# Nanobody design review: a thioesterase domain-containing protein

The target is a thioesterase domain-containing protein from Pseudomonadota, possibly just one domain of it.

Target sequence: MFFSDDIKDVAPYNFVLARFEIDFFSSLSFPGTVRAGVGVLRVGKTSLLLKQALFNPARCVAEAYSTIVATDPATGRPRELGDALRMQFRRWLLGPERPQID

Starting nanobody, numbered sequentially rather than by an antibody scheme: EVQLVESGGGLVQPGGSLRLSCAASGFTISNYAMAWFRQAPGKEREFVAESSRRGRAFYGASVVGRFTMSRDDSKNTVYLQMNSLRAEDTAVYYCAALDVGRSIFIYDYWGQGTLVTVSS

Predicted structure:
């Protein structure tokens, strides 16, 4: 999602999963249908913290948090996110974007 | 009816410590991811920490290693232990709750905030 063609028009990056933590509350059967939710909890200097969840039709079956690090393809070292890329990720920040409608 | 009430803010010198509490009423936190955000004057609200429903804690880059979040579901309360405080930590700190069973995009409940001032 966050690595669309629009993102490909900026300086090249490799994105690596540095940390993944997941809790399962129910098992999933295959084949079957799940819905995935993902959002950005933090845009760091070289990294993103993502919040994720999986849902079957009845309930949330998994809750997860991922740290993804942008790296320089040539060196493998962390690379600062450019301004254009940071702006794209900020569009997906979780938090109080809208007030409750009453 | 539903409330999150933060407490424990105050004035502290650089290098000092504070412990914030957030007591929930009108709902039980056991089905919620609980979080701390902060907002300094003239700045956007910033993620500080989040505790998953199972009590795993995740931190903002500016606070990792200095702050520790915990939850006590039996007391319906979350805590933020803040150590090695810096002037840049001065902000109003907000507690928030997210029912992951409904969404991961919008925190359902927010507290009114507690002010932390780090100054010599």

All structures and effects here come from comparing computed models, not from measurements.

## 1. Arg53Phe

In the binder's CDR2, Arg53 rests against the target's Phe25 and forms a salt bridge with its Glu63. With phenylalanine here, predicted binding is weaker, and the starting design remains the current lead. The variant cannot be placed reliably, so its contacts are unknown. A rigid ring may be a poor substitute for a long, flexible side chain with a polar tip.

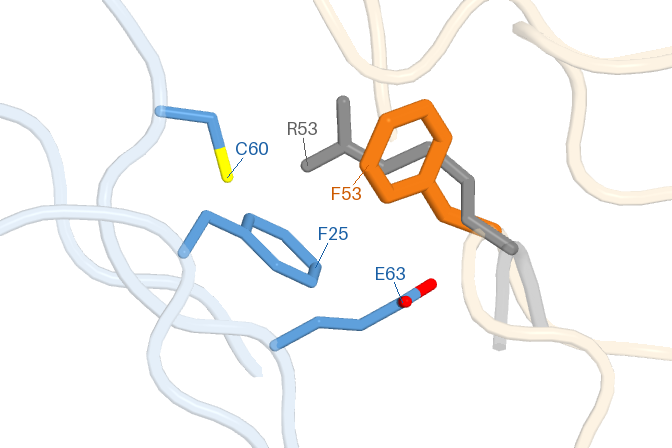
Arg53Phe, with the old side chain in gray, the new one in orange and target residues Phe25, Cys60 and Glu63 in blue. Throughout, dashed lines are the polar contacts of just the one model drawn; only those that persist from model to model count as bonds in the text.

## 2. Val100Tyr + Ile106Val

Both edits are in CDR3, where Val100 touches the target's Cys60 and Glu63 and Ile106 only grazes its Gly95. The pair gives a predicted gain and becomes the current lead.

Tyr100 keeps the valine's contacts, reaches the target's Lys51, and hydrogen-bonds to both Lys51 and Glu63, while Val106 has no consistent partner. Elsewhere, the binder's Phe47 loses touch with target Leu49, and Arg53 loses its salt bridge. A ring tipped with a hydroxyl plausibly suits this charged patch, though the variant does not separate the two edits.

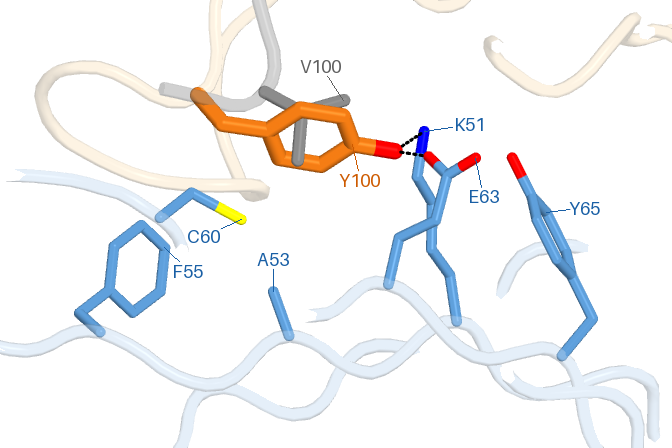
Val100Tyr among target residues Lys51, Cys60, Glu63 and Tyr65.

## 3. Phe58Ser + Leu98Val

The binder's Phe58, in CDR2, lies against the target's Glu21, Leu49 and Tyr65, while Leu98, in CDR3, touches its Lys51. The result is a large predicted loss, and neither edit is kept. No dependable binding arrangement emerges. Both edits shorten a side chain that meets the target's strands, so either or both may leave a gap.

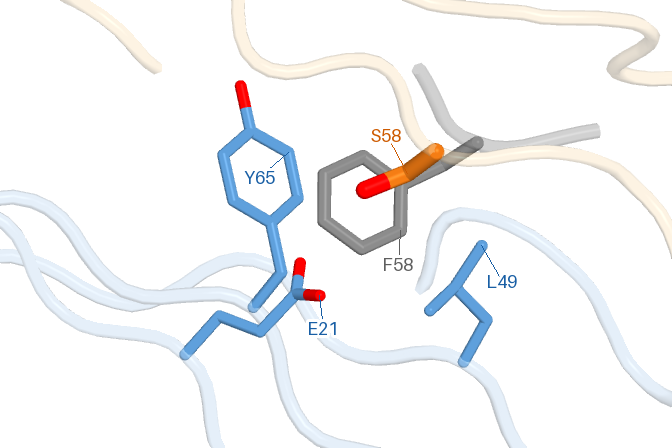
Phe58Ser beside target residues Glu21, Leu49 and Tyr65.

## 4. Arg56Gly + Tyr100Glu

Arg56, in the binder's CDR2, forms a salt bridge with target Glu21, though it also sits near the like-charged Arg19. Tyr100 hydrogen-bonds to the target's Lys51 and Glu63 and touches Cys60. This pair is expected to reduce affinity sharply and is dropped. The variant's position on the target is uncertain. Glycine cannot form the salt bridge, and glutamate would bring a negative charge near Glu63, but their shares of the loss are unknown.

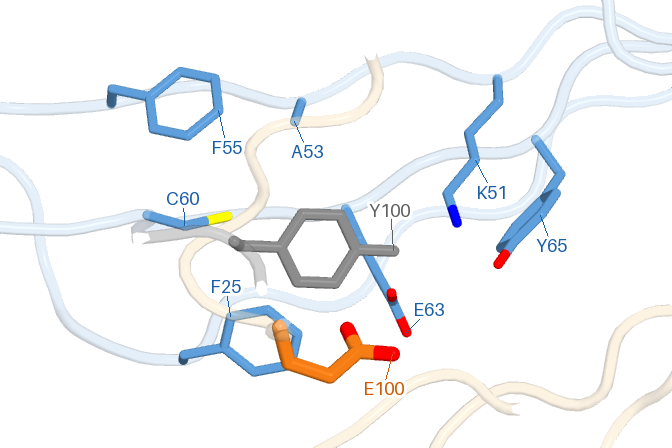
Tyr100Glu, laid onto the earlier design's pose, near target residues Lys51, Cys60 and Glu63.

## 5. Glu50Gln

Glu50, in the binder's CDR2, touches target Leu41, forms a salt bridge with Lys51 and hydrogen-bonds to Tyr65. Predicted binding is much weaker with glutamine, so the current lead stands. The model finds no convincing fit. Since glutamine is almost the same shape but neutral, the charge pairing with Lys51 probably matters.

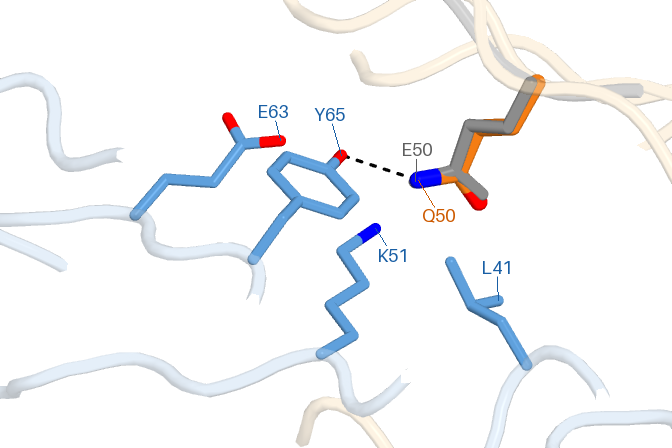
Glu50Gln with target residues Leu41, Lys51, Glu63 and Tyr65.

## 6. Phe58Arg

This edit replaces the binder ring that covers the target's Glu21, Leu49 and Tyr65. It brings a large predicted loss and is set aside. The complex is too uncertain to show new contacts. Arginine could in principle pair with Glu21, but the site appears to prefer a broad nonpolar face against Leu49 and Tyr65, which the serine in variant 3 also lacks.

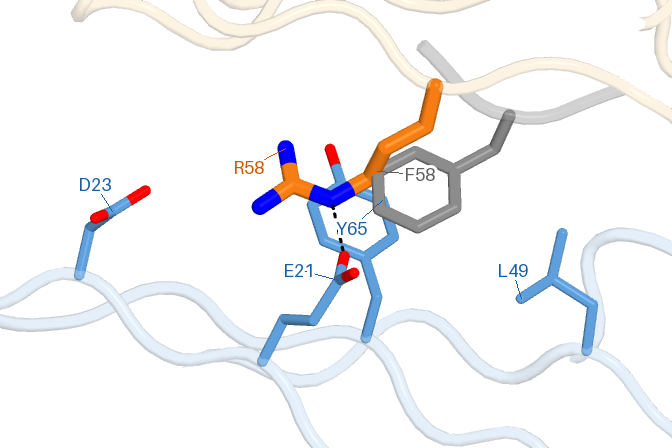
Phe58Arg near target residues Glu21, Asp23, Leu49 and Tyr65.

## 7. Arg54His

The binder's Arg54, in CDR2, touches target Asp23 and hydrogen-bonds to the backbone of Phe24. Histidine leaves predicted binding about the same, and the current lead is retained. His54 lies against Asp23 and Phe25 without that hydrogen bond, suggesting that the bond is dispensable or that the new contact makes up for it.

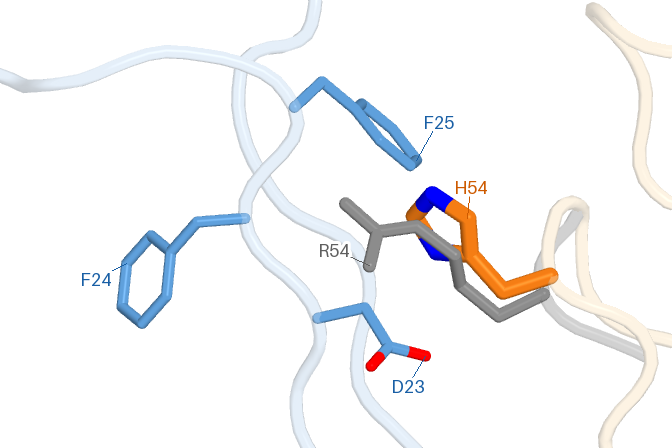
Arg54His beside target residues Asp23, Phe24 and Phe25.

## 8. Ser52Leu

Ser52 is a small CDR2 residue that sits against the target's Tyr65. Leucine is expected to reduce affinity greatly and is not carried forward. The variant settles into no clear position. There may be too little room beside Tyr65 for a larger, nonpolar side chain.

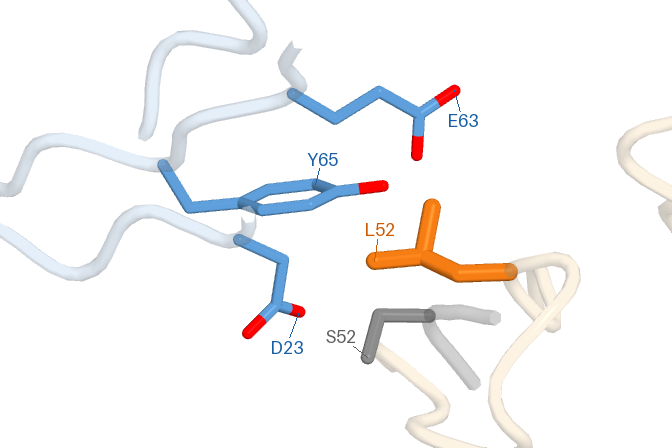
Ser52Leu with target residues Asp23, Glu63 and Tyr65.

## 9. Leu98Ile + Tyr100Val

Both CDR3 residues touch the target's Lys51, and Tyr100 also reaches Cys60 and Glu63. Predicted binding is far weaker, so both edits are discarded. No trustworthy contacts can be read from the model. Returning to valine removes the tyrosine's hydrogen bonds, while isoleucine branches close to the backbone, like the Val98 of variant 3. Either change could disturb the fit around Lys51.

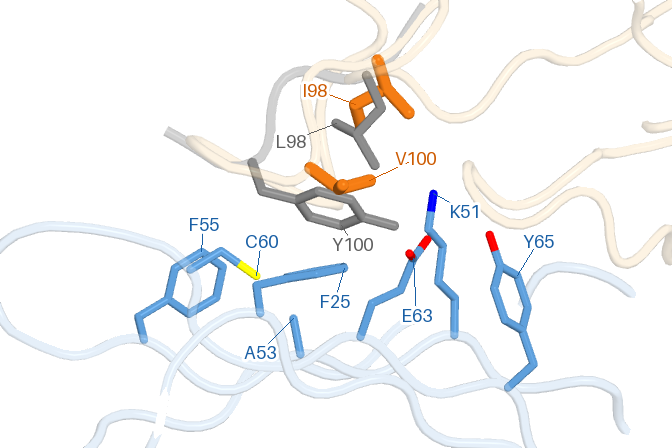
Leu98Ile + Tyr100Val near target residues Lys51, Cys60 and Glu63.

## 10. Arg54Asn

Asparagine replaces the binder arginine that meets target Asp23 and the Phe24 backbone. Expected affinity is essentially unchanged, and the current lead stays. Asn54 only brushes the target's Asp23 and Glu63. Taken with the histidine result, this suggests that the arginine side chain contributes little overall.

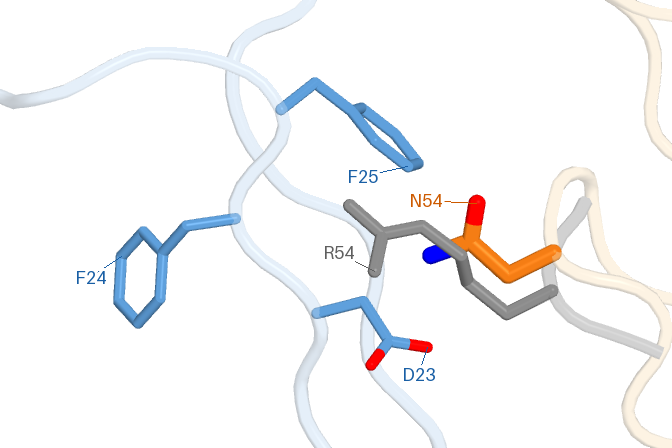
Arg54Asn alongside target residues Asp23, Phe24 and Phe25.

## 11. Ser52Val

Here valine takes the place of the binder serine next to target Tyr65. The predicted loss is large, and serine is kept. As with leucine, the model cannot seat the binder with any certainty. Even modest extra bulk may be too much, or the serine hydroxyl may matter in a way the contacts do not show.

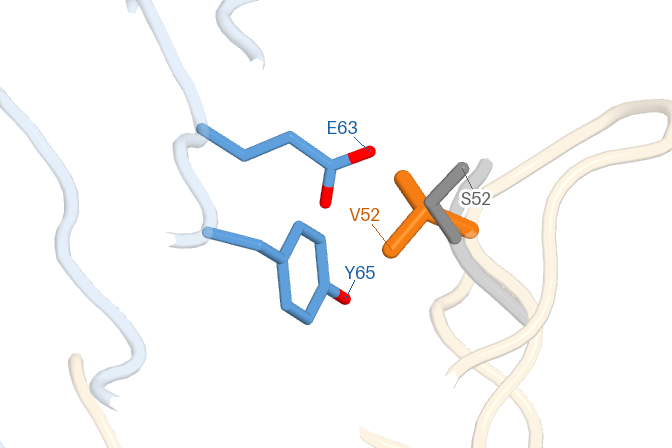
Ser52Val, laid onto the earlier design's pose, beside target residues Glu63 and Tyr65.

## 12. Glu50Leu

The binder's Glu50 touches target Leu41 and makes polar bonds to Lys51 and Tyr65. Leucine gives a predicted loss and is not adopted. It still touches the same residues, but without the salt bridge or hydrogen bond, so filling the space seems insufficient. The loss is smaller than with glutamine, perhaps because nonpolar contact partly offsets the missing charge.

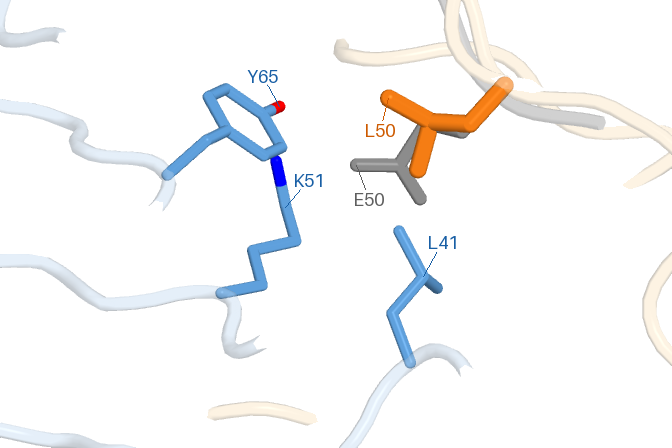
Glu50Leu among target residues Leu41, Lys51 and Tyr65.

## 13. Arg53Asn

In the current lead, Arg53 lies against target Phe25 and hydrogen-bonds to Glu63 through its backbone. Asparagine is expected to reduce affinity severely, so arginine stays. The variant has no well-defined placement. The salt bridge is already absent from the current lead, so its removal cannot be the cause. Arginine's reach along Phe25, or its overall charge, may be what both asparagine and phenylalanine fail to reproduce.

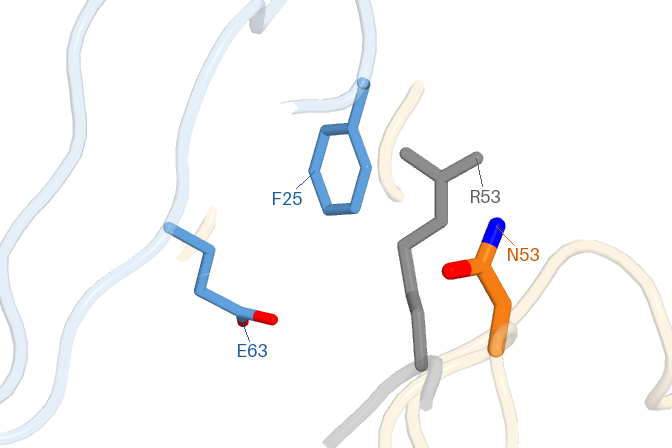
Arg53Asn next to target residues Phe25 and Glu63.

## 14. Arg54Gly

This edit removes the binder side chain that contacts target Asp23 and the Phe24 backbone. Predicted binding is stronger, and the variant becomes the current lead.

The Gly54 backbone hydrogen-bonds to target Glu63, and Tyr100 gains contact with target Phe55, although the binder's Arg56 loses its salt bridge with Glu21. Histidine and asparagine bring no such gain, so glycine's backbone freedom may be what lets CDR2 settle against Glu63.

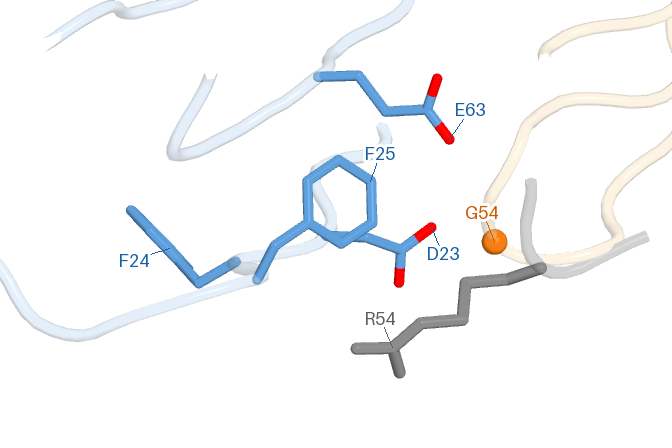
Arg54Gly with target residues Asp23, Phe24, Phe25 and Glu63.

## 15. Leu98Met

Leu98, in the binder's CDR3, rests against target Lys51. Methionine is expected to enhance affinity, and this variant takes over as the current lead.

Met98 touches the same lysine, and the only other change brings the binder's framework Glu44 near the like-charged target Glu97, so the contacts do not explain the gain. A flexible, unbranched side chain may follow the lysine more closely. That would fit the losses with valine and isoleucine, though both came with other edits.

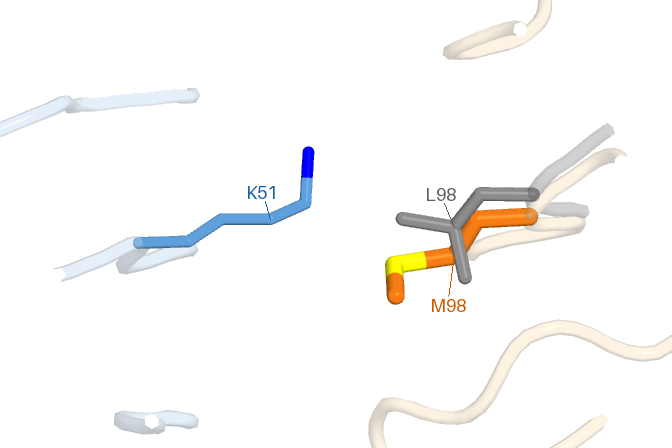
Leu98Met against target residue Lys51.

## 16. Tyr100Pro

The binder's Tyr100 now lies against the target's Phe55 and Cys60 and hydrogen-bonds to Lys51 and Glu63. Proline brings a predicted loss, leaving the current lead in place.

Pro100 makes a backbone-to-backbone hydrogen bond with Cys60 but gives up the tyrosine's other contacts, and Gly54 loses its bond to Glu63. In the framework, Arg45 gains contact with target Pro96, Phe37 leaves Gly95, and Glu44 moves away from Glu97. These shifts apparently cannot make up for the lost ring and hydroxyl. As a lone edit, this also supports crediting the tyrosine in variant 2.

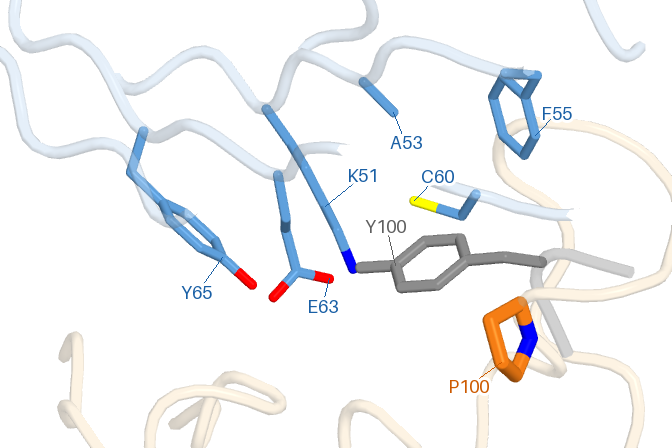
Tyr100Pro among target residues Lys51, Phe55, Cys60 and Glu63.

## The resulting design

The best design is variant 15, which carries Arg54Gly + Leu98Met + Val100Tyr + Ile106Val. Its predicted binding is much stronger than that of the starting nanobody, and the modelled interface is moderately confident.

Final sequence: EVQLVESGGGLVQPGGSLRLSCAASGFTISNYAMAWFRQAPGKEREFVAESSRGGRAFYGASVVGRFTMSRDDSKNTVYLQMNSLRAEDTAVYYCAAMDYGRSIFVYDYWGQGTLVTVSS

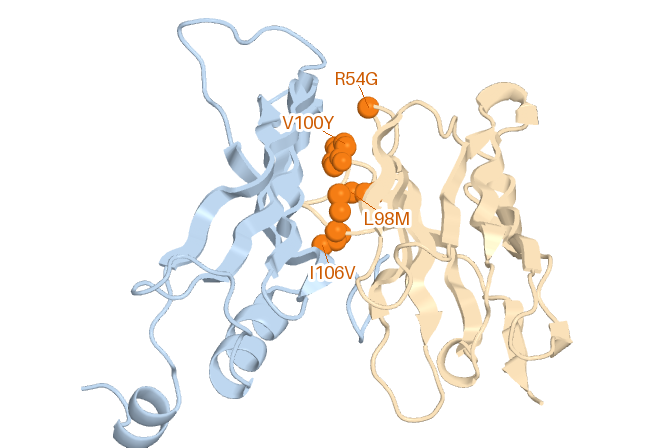
The final complex, with the target in pale blue, the binder in pale orange and the side chains that differ from the start as orange spheres.

## What the target wants from a binder

The predictions favor a close, partly polar fit around the target's strand residues Lys51, Glu63 and Tyr65. On the binder, that means a negative charge at position 50 to pair with Lys51, methionine at 98 to lie against that lysine, and tyrosine at 100 to bridge Lys51 and Glu63 while covering Phe55 and Cys60.

In CDR2, they favor a small serine at 52 and an aromatic ring at 58, both against target Tyr65. Position 53 does best as arginine along target Phe25, and position 54 as glycine, with its backbone bonded to Glu63. Arg56 forms salt bridges with the target's Glu21 and Asp23 in the final model, but it is never edited alone, so its value is less certain.

Other contacts are modelled but untested. The binder's Phe105 spreads across the target's strands to Leu94, and Phe37, Tyr107 and Trp110 meet the loop at Leu94 and Gly95. Binder Phe47 touches target Leu41, Glu44 pairs with Arg90, and the Tyr59 backbone bonds to Arg42.

The predictions argue against neutralizing binder position 50, adding nonpolar bulk at 52, swapping Arg53 for phenylalanine or asparagine, and giving up the ring at 58 or 100. Valine and isoleucine at 98 also look unfavorable, although that evidence comes only from paired edits.